# Fitting a minibinder to a transglutaminase domain-containing protein

How can one small protein suit both a patch of charged groups and a neighboring patch of aromatic rings? That was the problem posed by this site on a transglutaminase domain-containing protein from Eubacteriales. Charges need water or polar partners, whereas rings offer surfaces to be covered. All structures and binding effects described here came from computation rather than measurement.

Target sequence: MDLIQRNKDASYLKFDKYVNYDDPAVKAKAFELTKGLTEPIDKIEKIYYFVRDEIYHTWDTKDDIITISASDVLEKKTGMSYAKANLLAALMRANGIYTGFCYQRIKHFSSSNKLALHALNAVYEPNLKRWVRLDARGNNYEFNADFSLNERNLGYKIRPELGEFEFNDLIAVPLPSTMAALERNTNAMYMFFNDLPDYDS

The starting binder, 83 residues long: MNKEVWNVLESLKQEELAEIEFKSEEERRKYVRALNVVREVLLLKAQDFPNLSEEEKEEYLKELRKVARKKFAEVVKELLKLR

Predicted starting complex, target first:
């Protein structure tokens, strides 16, 4: 997919309150994961699999906890796609890897026929000289994503006939509506049933 | 998902959790996740609740409380055996 970069290059390396790789634990994890690796693609792959496989998606484990910032996700080992994307971006950026946020509009398998936003990331691969989308949601019976530089394994297959679609915007900060939804909710499972943001909300 | 059914199940779940002195927050979350599996099953079974008359709803919630207390207690009992 041809992504439209919406921010200045430097923005995709910045930390903030959500992508908080200035946190000591986040920084330490980022360097632990890439210790001994020299190639950007190897670092990207290692970080991708850590977030995909070691950080649970709250829907999959039926966990009620809300996590938001990268440090919170890392500490609790769980998050929704909105929060897991913060951790992936934090770990990548701590390693000097340009990383942003992308969104899909999908019928989430937790909500009866309701469309909602799904968050994922894009990383800049310097040898290919392009942005590559990666989805570290976490795999289950209905979702299967893998590491791929050609985006063949993003997990969701977009069904336009159902009102699903992909946004080609690449942004440097998590979409404000997704952060607002996380901040106003106290129970992740309840949020999945009742208060997932959509693109027009 | 019906908010009345949700509120009943959450209240009963919290009653069960309140009776337990957890060794850690991680242990508490393990119990919560196990009870939430029961909650999901009972929410699914209650999908037709909004279509009931008010008298039928009252009777449904009375029986739901009875069933949910039993099922939550059974899950807690099994988890305590594994400590």
């Amino acid at each position: 997919m041809d992504l439209i970069q919406r921010n200045k290059d430097a923005s995709y390396l910045k930390f903030d309150k959500y992508v908080n790789y200035d946190d000591p634990a986040v920084k330490a994890k980022a360097f632990e994961l890439t210790k001994g690796l020299t190639e950007p693609i190897d670092k990207i792959e290692k970080i991708y699999y850590f977030v995909r496989d070691e950080i649970y998606h709250t829907w999959d484990t039926k966990d009620d906890i809300i996590t938001i910032s990268a440090s919170d996700v890392l500490e609790k080992k769980t998050g929704m796609s909105y929060a897991k994307a913060n951790l992936l971006a934090a770990l990548m950026r701590a390693n000097g890897i340009y990383t942003g946020f992308c969104y899909q509009r999908i019928k989430h398998f937790s909500s009866s026929n309701k469309l909602a936003l799904h968050a994922l990331n894009a990383v800049y691969e310097p040898n290919l000289k392009r942005w590559v989308r990666l989805d570290a949601r976490g795999n289950n019976y209905e979702f299967n994503a893998d590491f791929s530089l050609n985006e063949r394994n993003l997990g969701y297959k977009i069904r336009p006939e159902l009102g699903e679609f992909e946004f080609n915007d690449l942004i440097a900060v998590p979409l404000p509506s997704t952060m607002a939804a996380l901040e106003r909710n106290t129970n992740a499972m309840y949020m999945f049933f009742n208060d997932l943001p959509d693109y027009d909300s | 998902m019906n908010k009345e059914v949700w509120n009943v199940l959450e209240s009963l779940k919290q009653e069960e959790l309140a009776e337990i002195e957890f060794k850690s927050e991680e242990e508490r979350r393990k119990y919560v996740r196990a009870l939430n599996v029961v909650r999901e099953v009972l929410l699914l079974k209650a999908q037709d609740f909004p279509n009931l008359s008010e008298e039928e709803k009252e009777e449904y919630l009375k029986e739901l409380r009875k069933v949910a207390r039993k099922k939550f207690a059974e899950v807690v009992k099994e988890l305590l055996k594994l400590r």

In the starting model, the binder's Lys13, Arg29, Arg33 and Arg39 formed salt bridges with the target's loop residues Asp63 and Asp64. The binder's Met1, Trp6, Glu40 and Leu43 met a helical patch containing Met189, Tyr190 and Phe193. Each mutant was built from and compared with the working design, meaning the best so far. All edits were to the binder.

## 1. Positions 6 and 45

With tryptophan 6 to phenylalanine and lysine 45 to alanine, the mutant was predicted to perform far worse than the working design. Trp6, on the first helix, had lain against the target's Asn187, Met189, Tyr190 and Phe193, while Lys45, on the second, had no steady partner. The mutant could not be placed reliably on the target, so neither edit could be singled out.

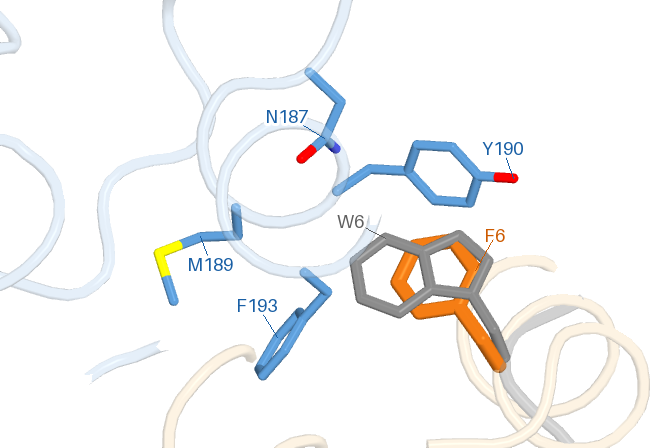
Tryptophan 6 to phenylalanine, overlaid on the earlier pose, with the old side chain gray, the new one orange, and target Asn187, Met189, Tyr190 and Phe193 blue. In every panel, a dashed line is a polar contact in that particular model; only those that persist from model to model count as bonds in the text.

## 2. Positions 36 and 43

Asparagine 36 to arginine and leucine 43 to phenylalanine left the predicted hold on the target far looser. On the second helix, Asn36 had hydrogen-bonded to the target's Asp64 and Lys62 backbone, and Leu43 had rested against Phe193. Both replacements were larger and may have crowded the interface, but no trustworthy pose emerged to show this.

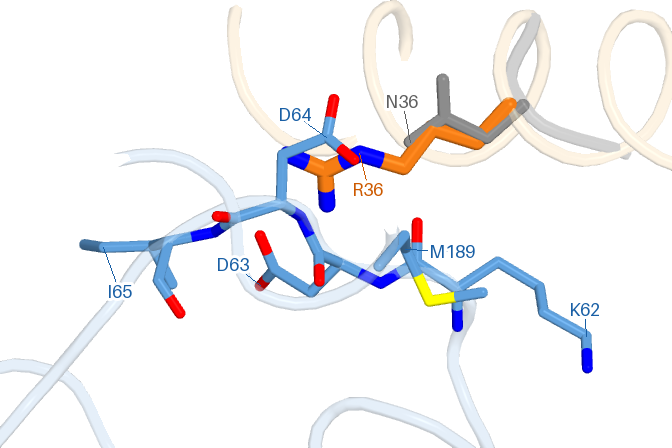
Asparagine 36 to arginine, overlaid on the earlier pose, with target Lys62, Asp63, Asp64, Ile65 and Met189.

## 3. Positions 29, 33 and 40

Predicted binding held about level with arginine 29 to glutamine, arginine 33 to histidine and glutamate 40 to glutamine. Both second-helix salt bridges to the target's Asp63 disappeared, and the binder shifted. Glu40 had touched the target's Phe193, whereas Gln40 met Trp59 and Lys62. Gains and losses may have cancelled, and the edits were not kept.

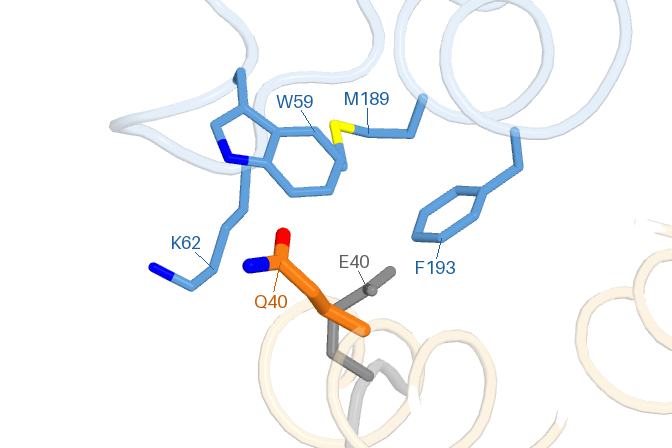
Glutamate 40 to glutamine, with target Trp59, Lys62, Met189 and Phe193.

## 4. Position 37

Valine 37 to alanine gave poorer predicted binding. Val37, on the second helix, had only grazed the target's Lys62, yet trimming it left no dependable pose. So faint a contact did not readily explain the loss.

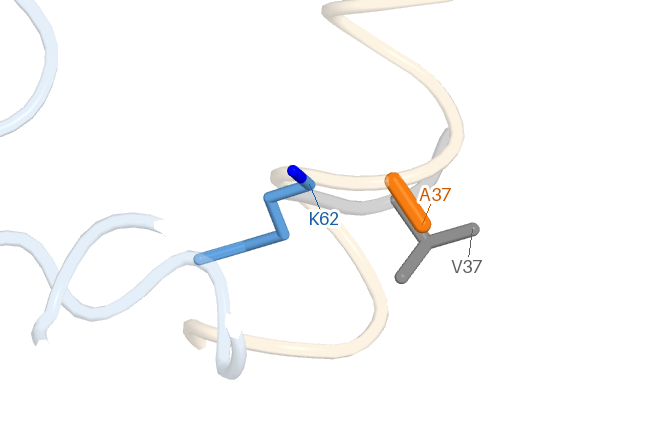
Valine 37 to alanine, with target Lys62.

## 5. Position 40

The glutamate 40 to valine mutant was predicted to perform far better, and it became the working design. Where Glu40 had met only Phe193, valine nestled against the target's Trp59, Lys62 and Phe193. Two rings and a lysine's hydrocarbon stem probably suited a compact nonpolar group better than a carboxylate, which is costly to pull out of water.

The binder's Val32, Val37 and Leu44 also gained contact with Asp64, Lys62 and Ser110, respectively. Its Glu10 no longer sat near the like-charged Asp64, although Met1 lost Tyr190 and Trp6 lost Phe193.

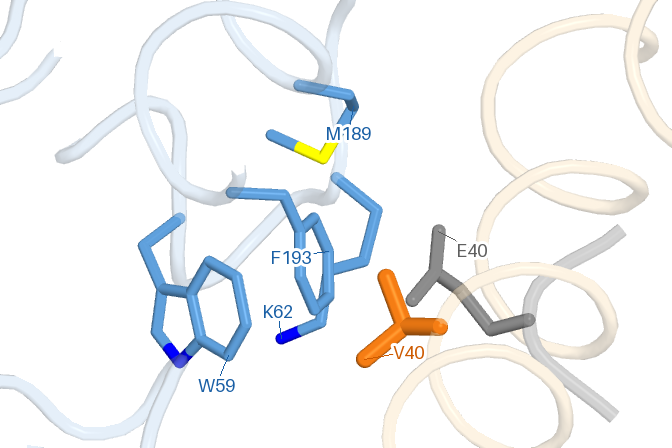
Glutamate 40 to valine, with target Trp59, Lys62, Met189 and Phe193.

## 6. Positions 29 and 44

Arginine 29 to isoleucine and leucine 44 to glutamine left the predicted hold about as it was. Ile29 gave up the salt bridge to the target's Asp63 and the contact with Ile65. Further along the second helix, Gln44 kept leucine's contact with Phe193 but exchanged Ser110 for a hydrogen bond to the Phe109 backbone. That bond may have offset the losses, and neither edit was retained.

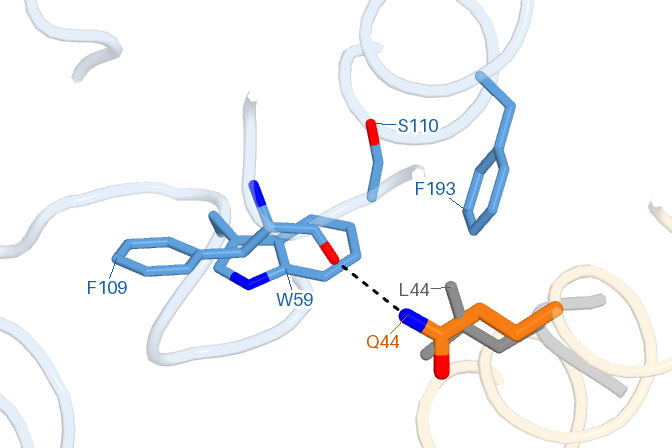
Leucine 44 to glutamine, with target Trp59, Phe109, Ser110 and Phe193.

## 7. Position 6

Predicted binding worsened with tryptophan 6 to phenylalanine alone. The smaller ring still touched the target's Met189 and Tyr190 but no longer reached Asn187. The binder's Leu44 lost Phe193 and Glu10 returned near Asp64, while Lys3 met Asn194 and Arg39 paired with Asp64. A ring without tryptophan's reach or polar NH may have suited this partly polar spot less well.

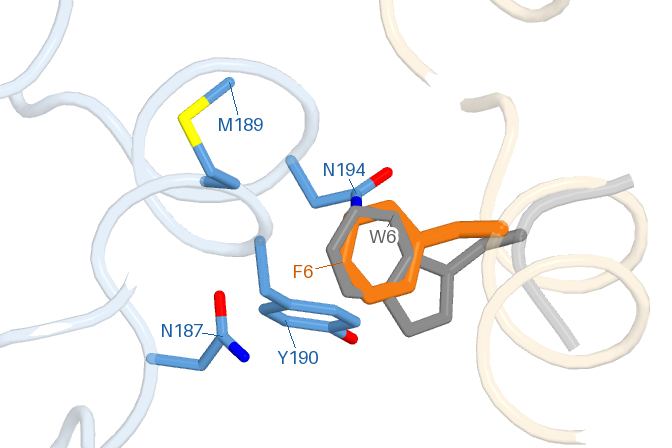
Tryptophan 6 to phenylalanine, with target Asn187, Met189, Tyr190 and Asn194.

## 8. Positions 2, 6 and 48

Asparagine 2 to serine, tryptophan 6 to phenylalanine and aspartate 48 to glycine together gave poorer predicted binding. Ser2, on the first helix, gained just a glancing contact with the target's Asn194, and Phe6 again missed Asn187. Position 48 had no steady partner before or after. Glycine can destabilize a helix, but its effect was not isolated here.

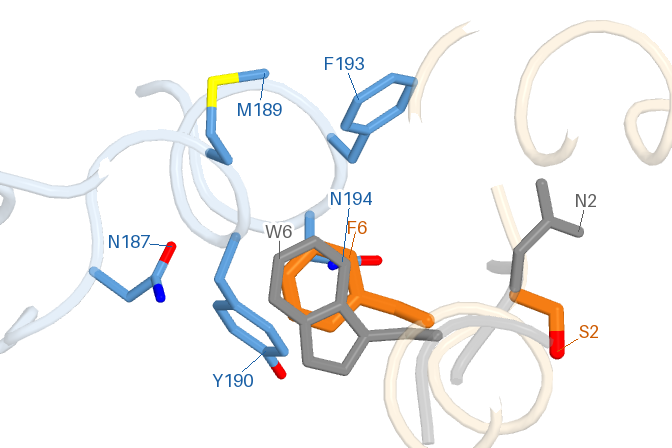
Tryptophan 6 to phenylalanine and asparagine 2 to serine, with target Asn187, Met189, Tyr190, Phe193 and Asn194.

## 9. Position 35

The leucine 35 to isoleucine mutant was predicted to perform on par with the working design and was set aside. Neither side chain made lasting contact with the target from this second-helix position, so exchanging one nonpolar isomer for another probably changed little at the interface.

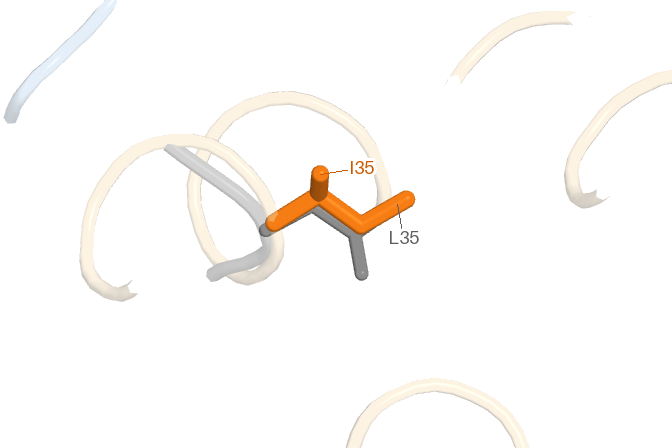
Leucine 35 to isoleucine, with no target residue close enough to draw.

## 10. Positions 6 and 44

Tryptophan 6 to phenylalanine with leucine 44 to phenylalanine loosened the predicted hold. Phe6 touched the target's Met189, Tyr190 and now Phe193, but still not Asn187. Phe44 lost both of leucine's partners, Ser110 and Phe193, so a larger side chain brought less contact. Because Phe6 alone had already fared worse, Phe44's share was uncertain.

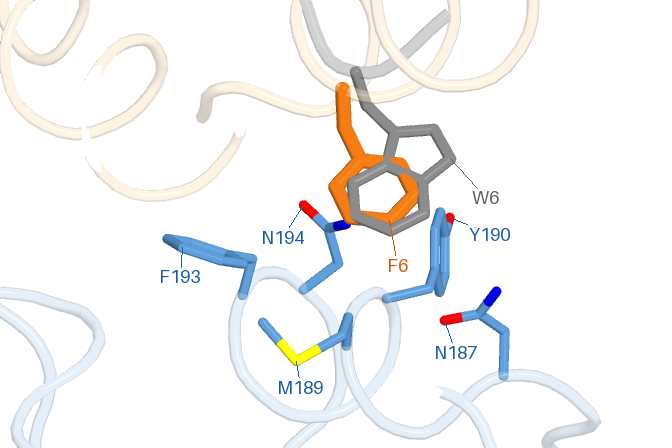
Tryptophan 6 to phenylalanine, with target Asn187, Met189, Tyr190, Phe193 and Asn194.

## 11. Positions 23 and 39

Predicted binding improved with lysine 23 to arginine and arginine 39 to methionine, and both edits entered the working design. Position 23 lay in a loop, and Arg39, on the second helix, had by this stage lost its original salt bridge. Neither position touched the target consistently before or after, so the contacts left the gain unexplained.

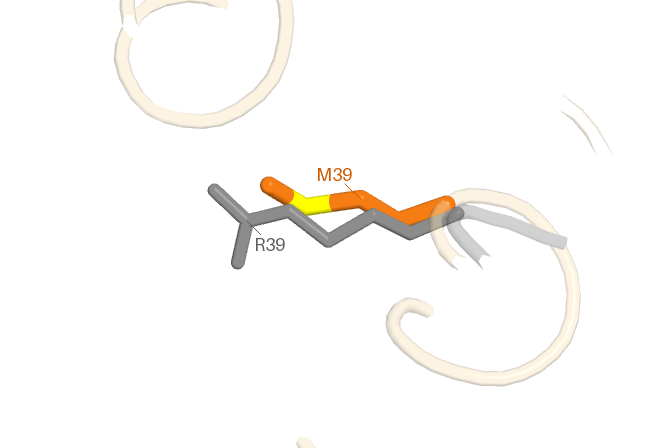
Arginine 39 to methionine, with no target residue close enough to draw.

## 12. Positions 1, 33 and 37

Methionine 1 to arginine, arginine 33 to tyrosine and valine 37 to leucine gave far poorer predicted binding. At the binder's tip, Met1 had touched the target's Phe193 and Asn194, whereas Arg1 sat near the like-charged Lys114. Tyr33 traded the Asp63 salt bridge for contacts with Thr61 and Lys62, and Leu37 stayed against Lys62. The binder's Val32 also lost Asp64, and Asn36 lost Met189. Repulsion and extra bulk beside the loop could each have contributed.

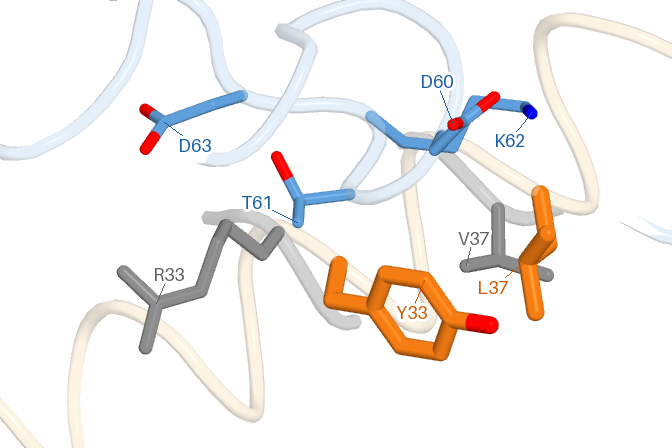
Arginine 33 to tyrosine and valine 37 to leucine, with target Asp60, Thr61, Lys62 and Asp63.

## 13. Positions 2 and 6

With asparagine 2 to serine and tryptophan 6 to phenylalanine, the mutant was predicted to perform about as well as the working design, which stayed in place. As before, Ser2 brushed the target's Asn194 and Phe6 lost Asn187. Unlike mutant 8, this one retained Asp48 and carried Arg23 and Met39, so the cost of Phe6 apparently depended on the surrounding sequence.

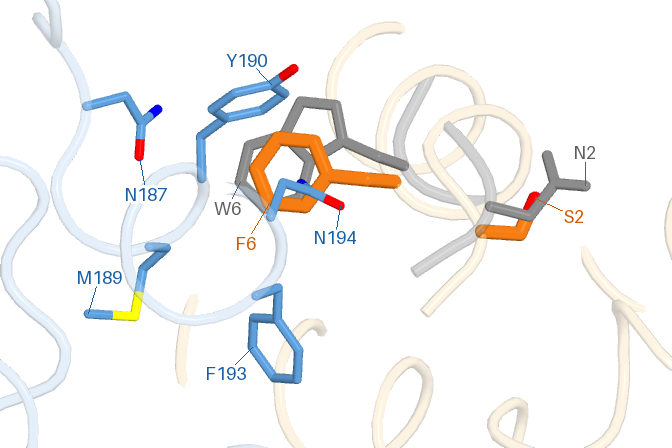
Tryptophan 6 to phenylalanine and asparagine 2 to serine, with target Asn187, Met189, Tyr190, Phe193 and Asn194.

## 14. Positions 1, 40 and 44

Methionine 1 to threonine, valine 40 to tyrosine and leucine 44 to glutamate left the predicted hold far looser. Thr1 kept the target's Phe193 but lost Asn194. Tyr40 met the same partners as valine despite its bulk, and Glu44 only skimmed Ser110 and Phe193. The binder's Met39 reached Met189, but Gln47 lost its hydrogen bonds to Ser112. Crowding at 40 or a charge beside the Phe193 ring may have disturbed the second helix's fit.

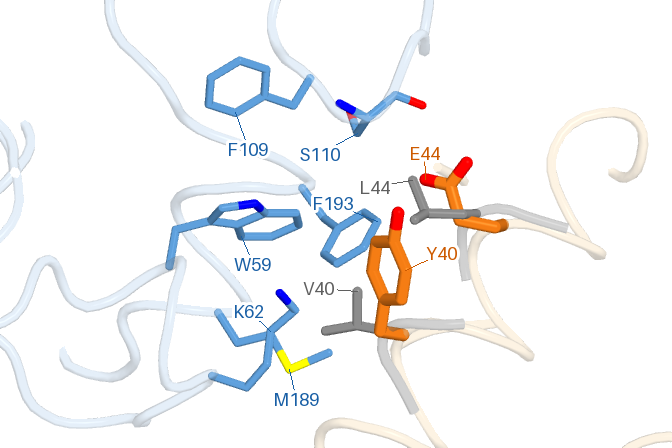
Valine 40 to tyrosine and leucine 44 to glutamate, with target Trp59, Lys62, Phe109, Ser110, Met189 and Phe193.

## 15. Positions 6, 33 and 37

Predicted binding improved with tryptophan 6 to tyrosine, arginine 33 to methionine and valine 37 to isoleucine, and all three were carried forward. Tyr6 kept the target's Met189 and Tyr190, added Phe193, and hydrogen-bonded to Asn187 and the Tyr190 backbone. Its hydroxyl offered chemistry that phenylalanine lacked. Met33 stayed against Asp63 without a salt bridge, Ile37 stayed against Lys62, and the binder's Lys3 gained Asn194. The new hydrogen bonds were a plausible cause, but no edit was tested alone.

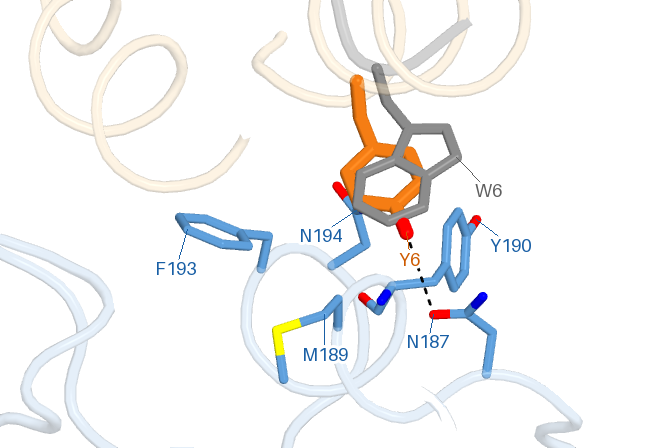
Tryptophan 6 to tyrosine, with target Asn187, Met189, Tyr190, Phe193 and Asn194.

## 16. Positions 43, 44 and 47

Leucine 43 to aspartate, leucine 44 to valine and glutamine 47 to asparagine gave far poorer predicted binding. Asp43 put a charge against the target's Phe193, where leucine had been. Val44 lost Ser110 and Phe193, while Asn47 lost Ser111 and the hydrogen bond to the Ser112 backbone, probably because both were too short. The binder's Tyr6 also lost Met189 and its bond to Asn187.

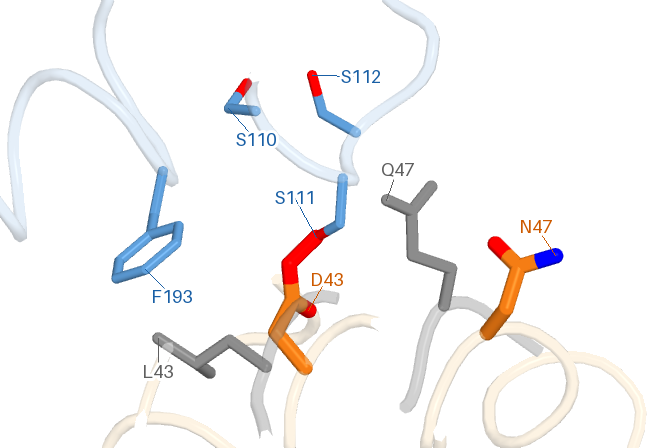
Leucine 43 to aspartate and glutamine 47 to asparagine, with target Ser110, Ser111, Ser112 and Phe193.

## What the target wanted

Mutant 15 was the best design overall, with a confidently modelled interface and far better predicted binding than the start. It carried Tyr6, Arg23, Met33, Ile37, Met39 and Val40.

Its sequence: MNKEVYNVLESLKQEELAEIEFRSEEERRKYVMALNIVMVVLLLKAQDFPNLSEEEKEEYLKELRKVARKKFAEVVKELLKLR

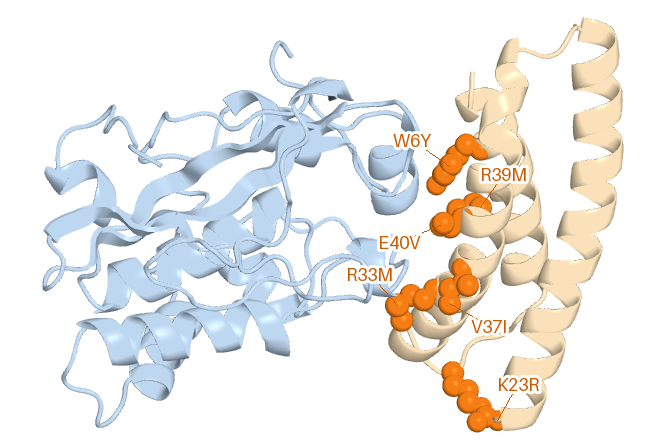
The final complex, with the target pale blue, the binder pale orange, and side chains that differ from the start as orange spheres.

The predictions most clearly favored a compact nonpolar residue at binder position 40, against the target's Trp59, Lys62 and Phe193. Around it, they favored leucines at 43 and 44 beside Phe193, valine or isoleucine at 37 beside Lys62, and an aromatic ring with a hydrogen-bond donor at 6, near Asn187. Met39 ended up against Met189.

The favored design also kept Asn36 bonded to the target's acidic loop and Gln47 reaching the Ser112 backbone. Its Lys13 and Arg29 paired with Asp64 and Asp63, although the salt bridges from positions 29 and 33 appeared negotiable.

The predictions argued against alanine at 37 and, usually, phenylalanine at 6. More tentatively, since these edits came in groups, they favored avoiding arginine at 1, bulky residues at 36 and 40, shorter side chains at 44 and 47, and acidic groups against the target's Phe193.